User: What stands out to me on this target is a tryptophan close to the end of the chain, set in a short greasy tail that finishes in a phenylalanine. The target is a MOSC domain-containing protein from Pseudomonadota, and the starting binder is a 66-residue minibinder. How do the two meet?
Target sequence: MSEIGKVVSVHIGTRDDMSKQSHSEVKVDHDGFEGDNHQGHTRTAYEGDKDPEGTVRRNERQWSGVSFEELVEVTQSLGISSPLLAEDLGANLCISGIEQFSALPGGTRLKFSSGAILCIAEFNPPCMDMGEKLSGMYKKADGGAFEARDFVLAAKRRRGVVGVVDVPGTISEGDEVVVERLWVPDF
Starting binder sequence: MAKIKLLIAHYKREGTDEELTVIFEMKNQDEAYNAVLEAFAIQRELMRLSGSPWSLKMRSEPKKEN

Modelled complex:
């Protein structure tokens, strides 16, 4: 199992209905990725959330990260003619070299060589809204379309993770990422 | 008889004499997991509110009966 990964790319965006933009580096603060539309100490619960819609709650989705390798698997599963890009998924961070990235448990820290530390809150379940967006952007190799639900099925446990910022800093393309697992006392 | 363990979280503001100890009771594995997550959440809030780095050291021990 790899304990060390690499930052493939980092992205910032101001709108959920558009792809994020790639940067050579980004700053993260206590509220998330600077300039990103998900940056914030709190967030408002959406329809179907853990809390009733409209509830103001602590933001555990300050950033989203995906695995390069898992996106290759989703690309293959969907049979699409071009590689699925992390920025089109609205991810802030694409990392390579970490096995079962979407299965990393809450509390796992991602330590970047530049000094920033991110903490995973939970896995990021694929949703129909993202499936609809992507089905309008990508086609299957045979020229046909895939359905939004095909994305949800293909990306199950392959859509990455969301989390918070533990230690502010800079995250740059090419940075090493060390995975630090949570210590929990046994019962 | 149910067993209770304590998670003892020690925080220190780097470069100062400021420190804090928080103790969590844990009655099962789920509570242990949540206590550790809460200890990290406290570290985050200390750093956010103070603008300074804080170290965190954790240990566990059985709760002693009175």
């Amino acid at each position: 199992m790899s304990e060390i990964g690499k930052v493939v790319s980092v992205h910032i965006g101001t709108r959920d209905d558009m792809s994020k933009q790639s940067h050579s580096e980004v700053k993260v603060d206590h509220d998330g990725f600077e300039g990103d539309n998900h940056q914030g100490h709190t967030r408002t619960a959406y329809e179907g959330d853990k809390d009733p819609e409209g509830t103001v709650r602590r933001n555990e989705r300050q950033w989203s990260g995906v695995s390069f390798e898992e996106l290759v698997e989703v690309t293959q599963s969907l049979g699409i003619s071009s590689p699925l890009l992390a920025e089109d998924l609205g991810a802030n961070l694409c990392i390579s070299g970490i096995e079962q990235f979407s299965a990393l448990p809450g509390g796992t820290r991602l330590k970047f060589s530049s000094g920033a530390i991110l903490c995973i809150a939970e896995f990021n379940p694929p949703c129909m809204d993202m499936g609809e967006k992507l089905s309008g952007m990508y086609k299957k190799a045979d020229g046909g379309a895939f359905e939004a639900r095909d994305f949800v099925l293909a990306a199950k446990r392959r859509r990455g993770v969301v989390g918070v910022v533990d230690v502010p800093g800079t995250i740059s393309e090419g940075d090493e990422v060390v995975v630090e697992r949570l210590w929990v006392p046994d019962f | 008889m149910a067993k209770i363990k304590l998670l003892i979280a020690h925080y220190k503001r780097e470069g100062t004499d400021e420190e804090l100890t928080v103790i969590f009771e844990m009655k099962n594995q789920d509570e242990a997991y949540n206590a550790v997550l809460e200890a990290f959440a406290i570290q985050r809030e200390l750093m956010r509110l103070s603008g300074s780095p804080w170290s965190l050291k954790m240990r566990s021990e059985p709760k002693k009966e009175n």

Advisor: The tryptophan is the target's W183, and the tail around it runs from L182 to F187. In the starting model, the binder lays helix 1 and its strands against that tail. Binder M26, Q29 and A32 sit by P185 and F187, while Y33, V36 and L37 cover L182 and V184. Further along the helix, binder F40 and Q43 meet the target's R109, R44 pairs with D166, and R48 rests on H30 and H41. Every structure and every binding effect discussed here is a computed inference, not a laboratory observation.

User: Take the middle of helix 1 first. How does V36->S alter the way the binder recognises the target?

Advisor: Recognition is predicted to improve, and by a large margin. V36 packs against the target's L182 and V184. S36 keeps the contact with L182, gives up V184, and adds a side-chain hydrogen bond to the backbone of W183. Elsewhere, binder M58 now packs on W183 as well. A likely reason is that a small polar side chain can satisfy a backbone polar group that valine cannot. This swap is carried forward, so the baseline now has S36.

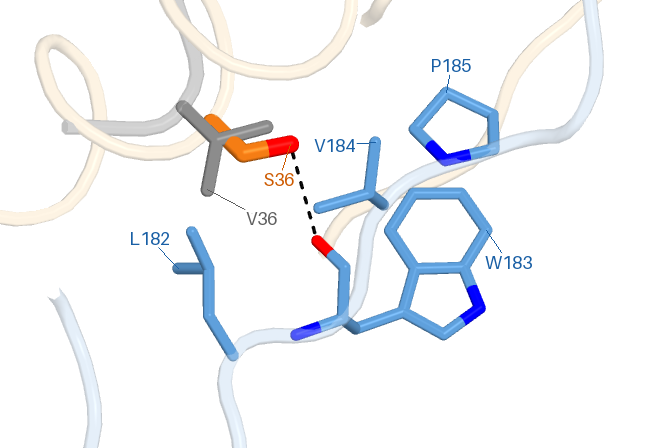
Close-up of V36->S, with the old side chain in gray, the new one in orange, and the target's L182, W183, V184 and P185 in blue. Each close-up shows one of several predicted models, with close polar atoms joined by dashes; the text goes by what most predictions agree on, which may be fewer bonds.

User: One turn earlier on the same helix is a small residue facing the tail. Classify the effect of A32->D on binding to the target: increased, decreased or unchanged?

Advisor: Decreased, by a wide margin in the prediction. In the baseline, A32 packs on the target's P185. With D32 the model no longer settles on a confident placement for the binder, so there are no new contacts to read. The probable problem is a larger, charged side chain put where a small nonpolar one met a proline. The baseline keeps A32.

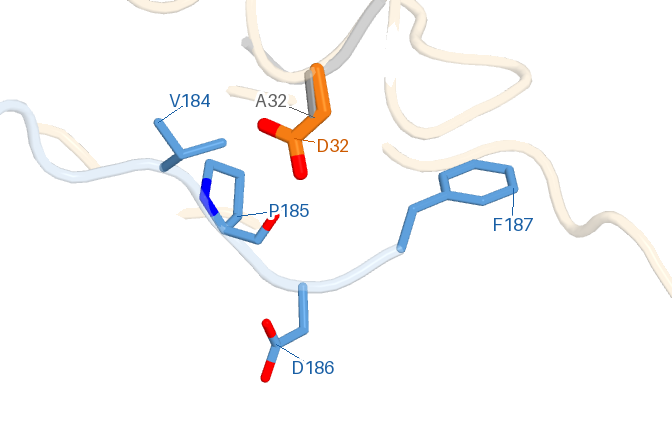
Close-up of A32->D, the variant laid onto the earlier design's pose, with the target's V184, P185, D186 and F187.

User: Strand 2 also reaches that tail. Is M26->I likely to make the binder stickier toward the target?

Advisor: No, stickiness is predicted to stay about the same. M26 packs on both P185 and F187 of the target; I26 keeps F187 but loses P185. The lost contact seems to cost little, perhaps because isoleucine is still a nonpolar partner for the phenylalanine ring. With no clear gain, the baseline stays with M26.

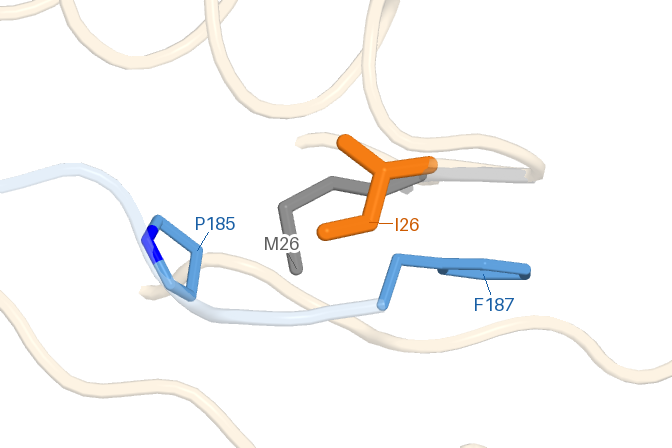
Close-up of M26->I, with the target's P185 and F187.

User: Now a variant with three swaps along helix 1: S36->F/R44->I/E45->H. Is it tolerated without loss of affinity?

Advisor: No, the predicted affinity drops severely. In the baseline, S36 packs on L182 and hydrogen-bonds to the W183 backbone, R44 packs on V164 and D166 and forms a salt bridge with D166, and E45 sits at the margin near H41. The variant has no reliable pose, so what replaces those contacts is unknown. Losing the charge that pairs with D166 could contribute, as could the bulk of F36, but the three swaps came together and none can be singled out. The baseline is unchanged.

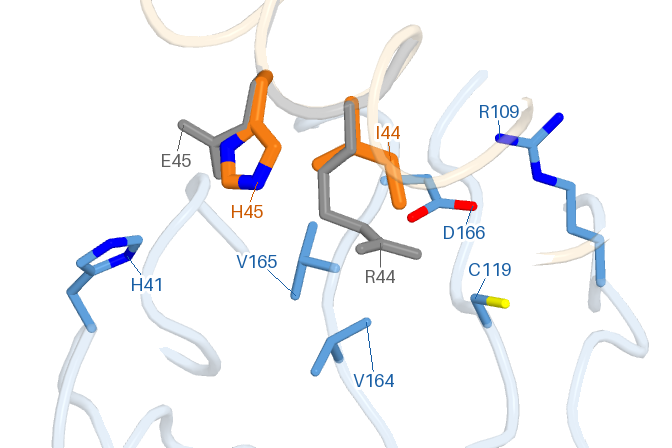
Close-up of R44->I and E45->H, the variant laid onto the earlier design's pose, with target residues including H41, V164 and D166.

User: Further down the helix is an arginine beside two target histidines. How does R48->H alter recognition?

Advisor: Recognition is predicted to worsen. R48 packs on the target's H30 and H41, and H48 still packs on both. The listed contacts therefore don't explain the loss. One cautious guess is that the shorter side chain fills the space less well. R48 stays in the baseline.

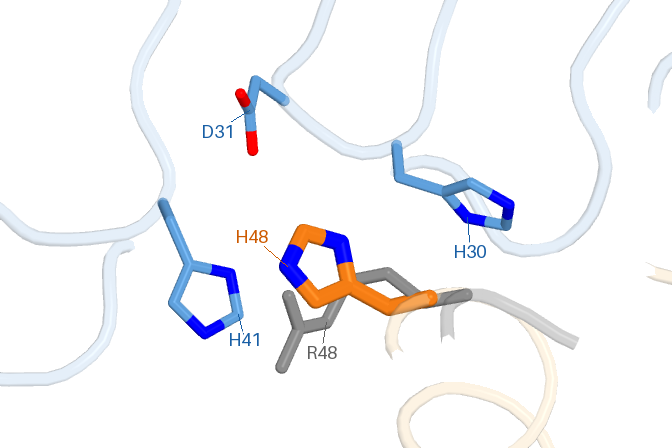
Close-up of R48->H, with the target's H30, D31 and H41.

User: Suppose the same histidine comes with two other changes, N28->R/Q43->E/R48->H. Would you classify binding as increased, decreased or unchanged?

Advisor: Decreased, and the predicted drop is large. Some new contacts look attractive: E43 forms a salt bridge with the target's R109, where Q43 had a hydrogen bond, and H48 gains a hydrogen bond to H41. R28 stays at the edge of F187, much as N28 did, while binder Q29 gains packing on F187. Against that, binder R44 no longer packs on D166 and M47 no longer packs on V167. Those losses may outweigh the gains. R48->H is unfavorable by itself, but the shares of the other two swaps can't be separated. The baseline holds.

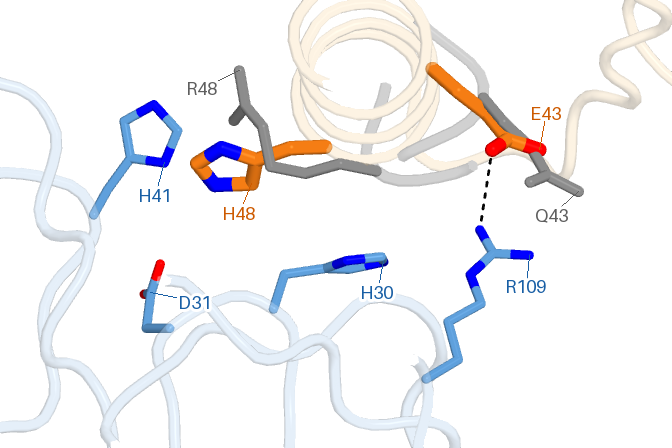
Close-up of R48->H and Q43->E, with the target's H30, D31, H41 and R109.

User: What about milder substitutions, R44->K/M58->L/R59->Q, the last two on strand 3? Is this variant likely to be stickier?

Advisor: No, it is predicted to be much less sticky. R44 holds the target's D166 through a salt bridge and also packs on V164, M58 packs on W183, and R59 only grazes W183. No confident arrangement emerges for the variant. K44 keeps the positive charge and L58 stays nonpolar, so simple charge or polarity doesn't account for the result, and the contacts can't say which swap matters. The baseline keeps all three original residues.

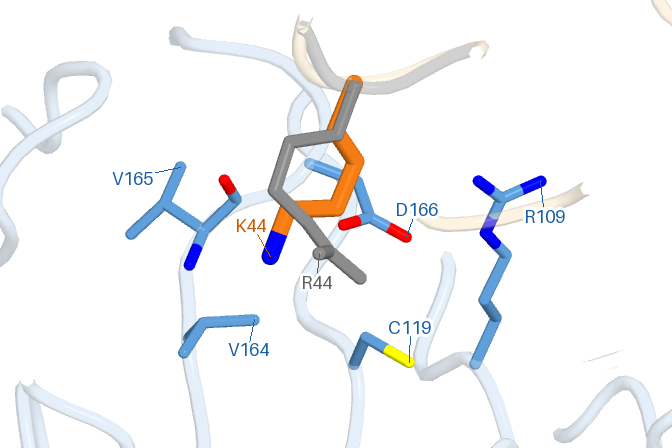
Close-up of R44->K, the variant laid onto the earlier design's pose, with target residues including R109, V164 and D166.

User: Back to the small residue by P185, this time with a positive charge. Is A32->K tolerated without loss of affinity?

Advisor: No, most of the predicted affinity is lost. As with D32, the model finds no dependable pose, and the A32 packing on P185 can't be recovered from it. Opposite charges at this position both fail, which points to size or charge of either sign, not to one particular sign, as the likely trouble. A32 remains in the baseline.

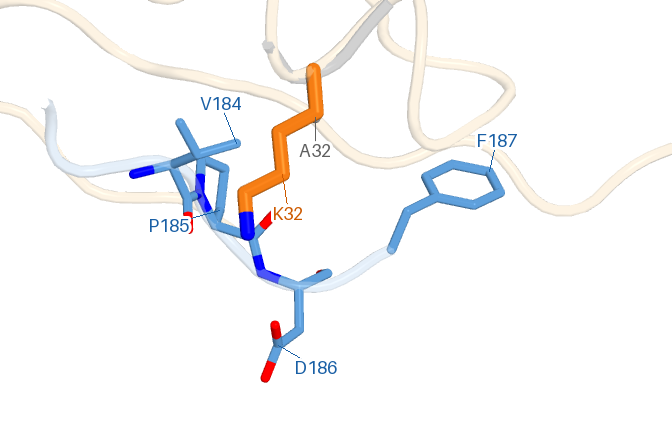
Close-up of A32->K, the variant laid onto the earlier design's pose, with the target's V184, P185, D186 and F187.

User: Consider F40->Y/E45->D/M58->F, two swaps on helix 1 and one on strand 3. How does this variant alter recognition?

Advisor: Recognition is predicted to worsen. Y40 packs on the target's R109 and L182 just as F40 did, and F58 still packs on W183 as M58 did. D45 even gains a salt bridge with the target's R58, where E45 had only a marginal touch on H41. The contacts don't show why the result is poorer, and the swaps can't be told apart. What they do show is that an extra salt bridge doesn't guarantee a better prediction. The baseline stays put.

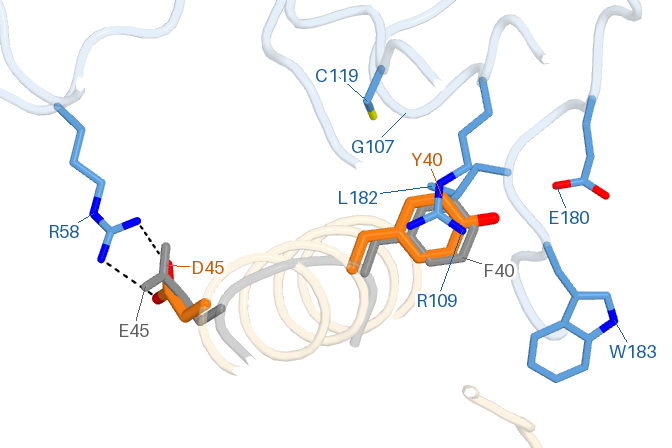
Close-up of F40->Y and E45->D, with target residues including R58, R109, L182 and W183.

User: And F40->Q/M47->Y/R59->K, again two on the helix and one on strand 3? Please classify its effect on binding.

Advisor: Increased, with a large predicted gain. Q40 still packs on the target's R109 and L182 and adds a side-chain hydrogen bond to the backbone of G107. M47 packed on V167 alone, while Y47 reaches H30, V167 and P168. K59 brushes W183 much as R59 did. The broader aromatic contact and the new hydrogen bond are both plausible contributors, but the three swaps arrived together, so the credit is shared. All three join the baseline, which now has S36, Q40, Y47 and K59.

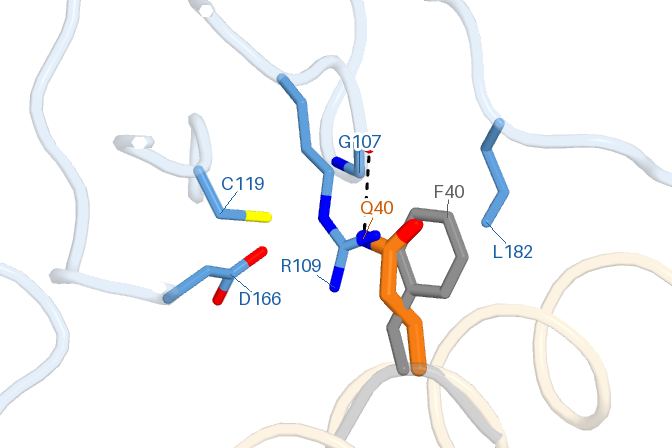
Close-up of F40->Q, with the target's G107, R109, C119, D166 and L182.

User: On that new baseline, is Q29->G/Q43->F/Y47->Q likely to make the binder stickier?

Advisor: No, likely far less sticky, according to the prediction. In the baseline, Q29 hydrogen-bonds to the backbone of P185 and F187 and packs on F187, Q43 hydrogen-bonds to R109, and Y47 covers H30, V167 and P168. The variant gives no trustworthy pose. G29 has no side chain with which to make Q29's contacts, and F43 can't hydrogen-bond through its side chain, so several anchors are probably weakened at once. Which one matters most stays open. The baseline is kept.

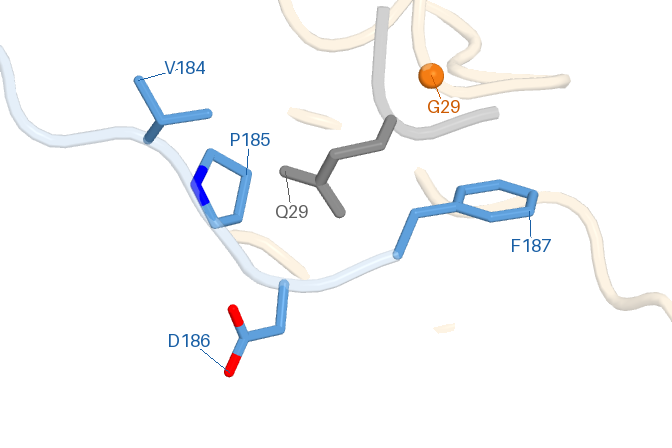
Close-up of Q29->G, the variant laid onto the earlier design's pose, with the target's V184, P185, D186 and F187.

User: Return to strand 2, where the methionine meets P185 and F187. Is M26->E tolerated?

Advisor: No, the predicted loss of affinity is large. M26 packs on both of those target residues, and with E26 the binder has no confident placement. A negative charge is probably a poor match for this nonpolar patch. That fits the isoleucine result, where the side chain stays nonpolar and binding is predicted to hold. M26 remains.

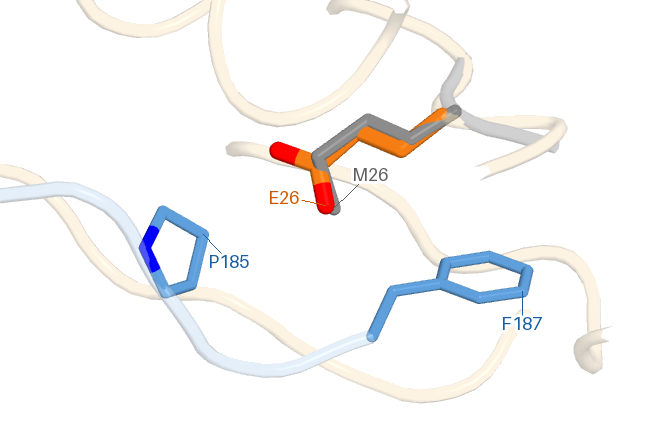
Close-up of M26->E, the variant laid onto the earlier design's pose, with the target's P185 and F187.

User: Two positions on, in the loop before helix 1, how does N28->D alter recognition?

Advisor: Recognition is predicted to be about unchanged. N28 makes only marginal contact with the target's F187, and D28 does the same. A side chain this far out on the rim probably has little influence, even when it gains a charge. The baseline keeps N28.

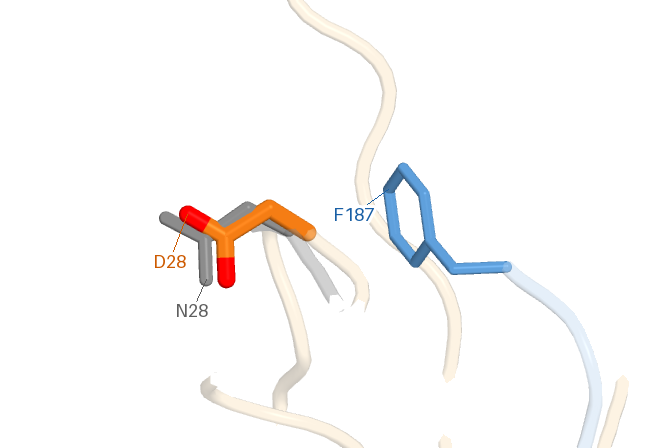
Close-up of N28->D, with the target's F187.

User: Now the glutamine that hydrogen-bonds to G107. Would you classify the effect of Q40->A as increased, decreased or unchanged?

Advisor: About unchanged, as predicted. Q40 packs on the target's R109 and L182 and bonds to the G107 backbone. A40 loses that bond and only skims R109 and L182. Since so much contact disappears at so little cost, the hydrogen bond probably contributes little by itself. That also makes it a doubtful explanation for the earlier three-swap gain. Q40 stays in the baseline.

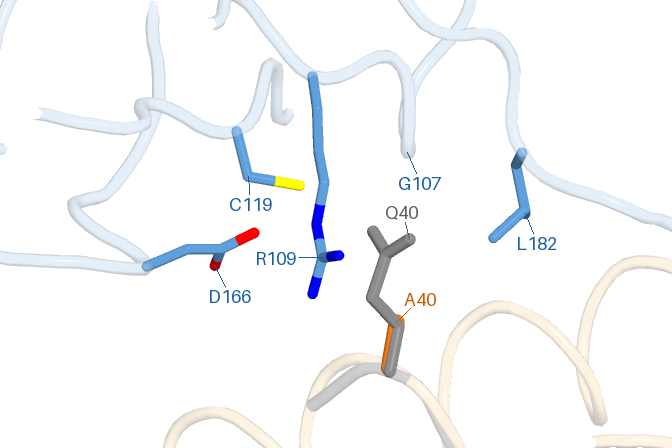
Close-up of Q40->A, with the target's G107, R109, C119, D166 and L182.

User: Next, K5->F/E45->W/R48->Q, with one swap on strand 1 and two on helix 1. Is this variant likely to be stickier?

Advisor: No, it is predicted to be less sticky. F5 packs on the target's F187, as K5 did. W45 moves from the edge of H41 to pack on the target's R58. Q48 keeps H30 and trades its packing on H41 for a hydrogen bond, and binder A32 gains contact with F187. On contacts alone the variant looks respectable, so they don't explain the loss, and no single swap can be blamed. The baseline is retained.

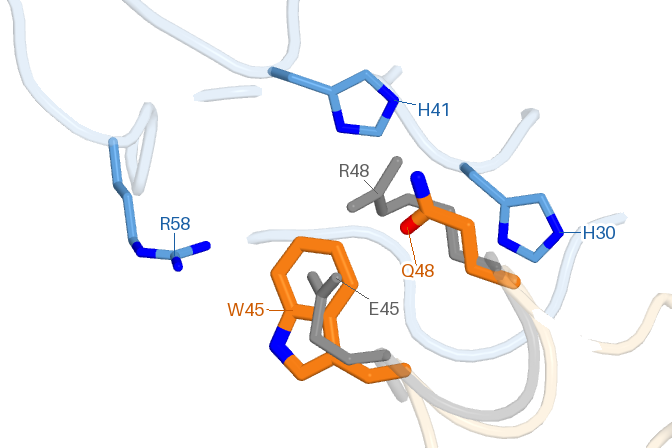
Close-up of R48->Q and E45->W, with the target's H30, H41 and R58.

User: So which design is best overall?

Advisor: The baseline that carries V36->S, F40->Q, M47->Y and R59->K. It is predicted to be far better than the starting design, with a confident modelled interface.
Final binder sequence: MAKIKLLIAHYKREGTDEELTVIFEMKNQDEAYNASLEAQAIQRELYRLSGSPWSLKMKSEPKKEN

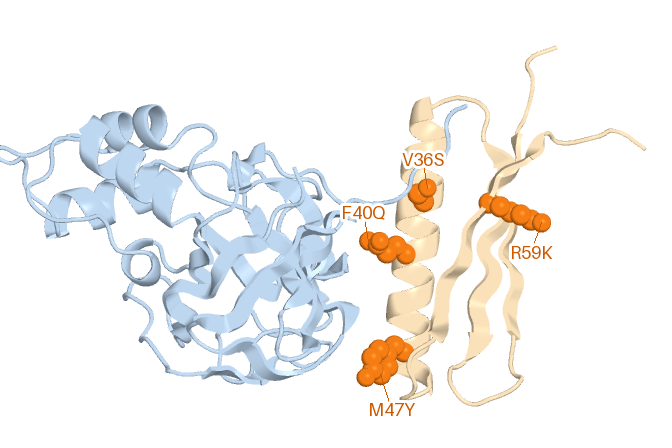
The whole final complex, with the target in pale blue, the binder in pale orange, and the side chains that differ from the start as orange spheres.

User: What does this target want from a binder, then?

Advisor: The predictions favor a helix that lies along the L182 to F187 tail, with its side chains matched to each stretch. Facing P185 and F187, position 26 should stay nonpolar: methionine and isoleucine do about equally well, while glutamate fails. Position 32 should stay small and uncharged, since both aspartate and lysine fail there. By W183, serine at position 36 is clearly preferred to valine, and its hydrogen bond to the target's backbone is the likely reason.

Further along, arginine at position 48 suits H30 and H41 better than histidine; glutamine there was tried only alongside other swaps, in a variant that did worse. Tyrosine at position 47 looks promising for its reach across H30, V167 and P168, though it came in with two other changes. Keeping Q29, Q43 and R44 is prudent, because every variant that altered them fared much worse, but none of them was changed alone. Positions 28 and 40 are more forgiving: aspartate does as well as asparagine at 28, and alanine as well as glutamine at 40.

What to avoid is charge against the P185 and F187 patch, and the assumption that more contacts mean better binding. Several variants gained a salt bridge or a hydrogen bond and were still predicted to bind less well.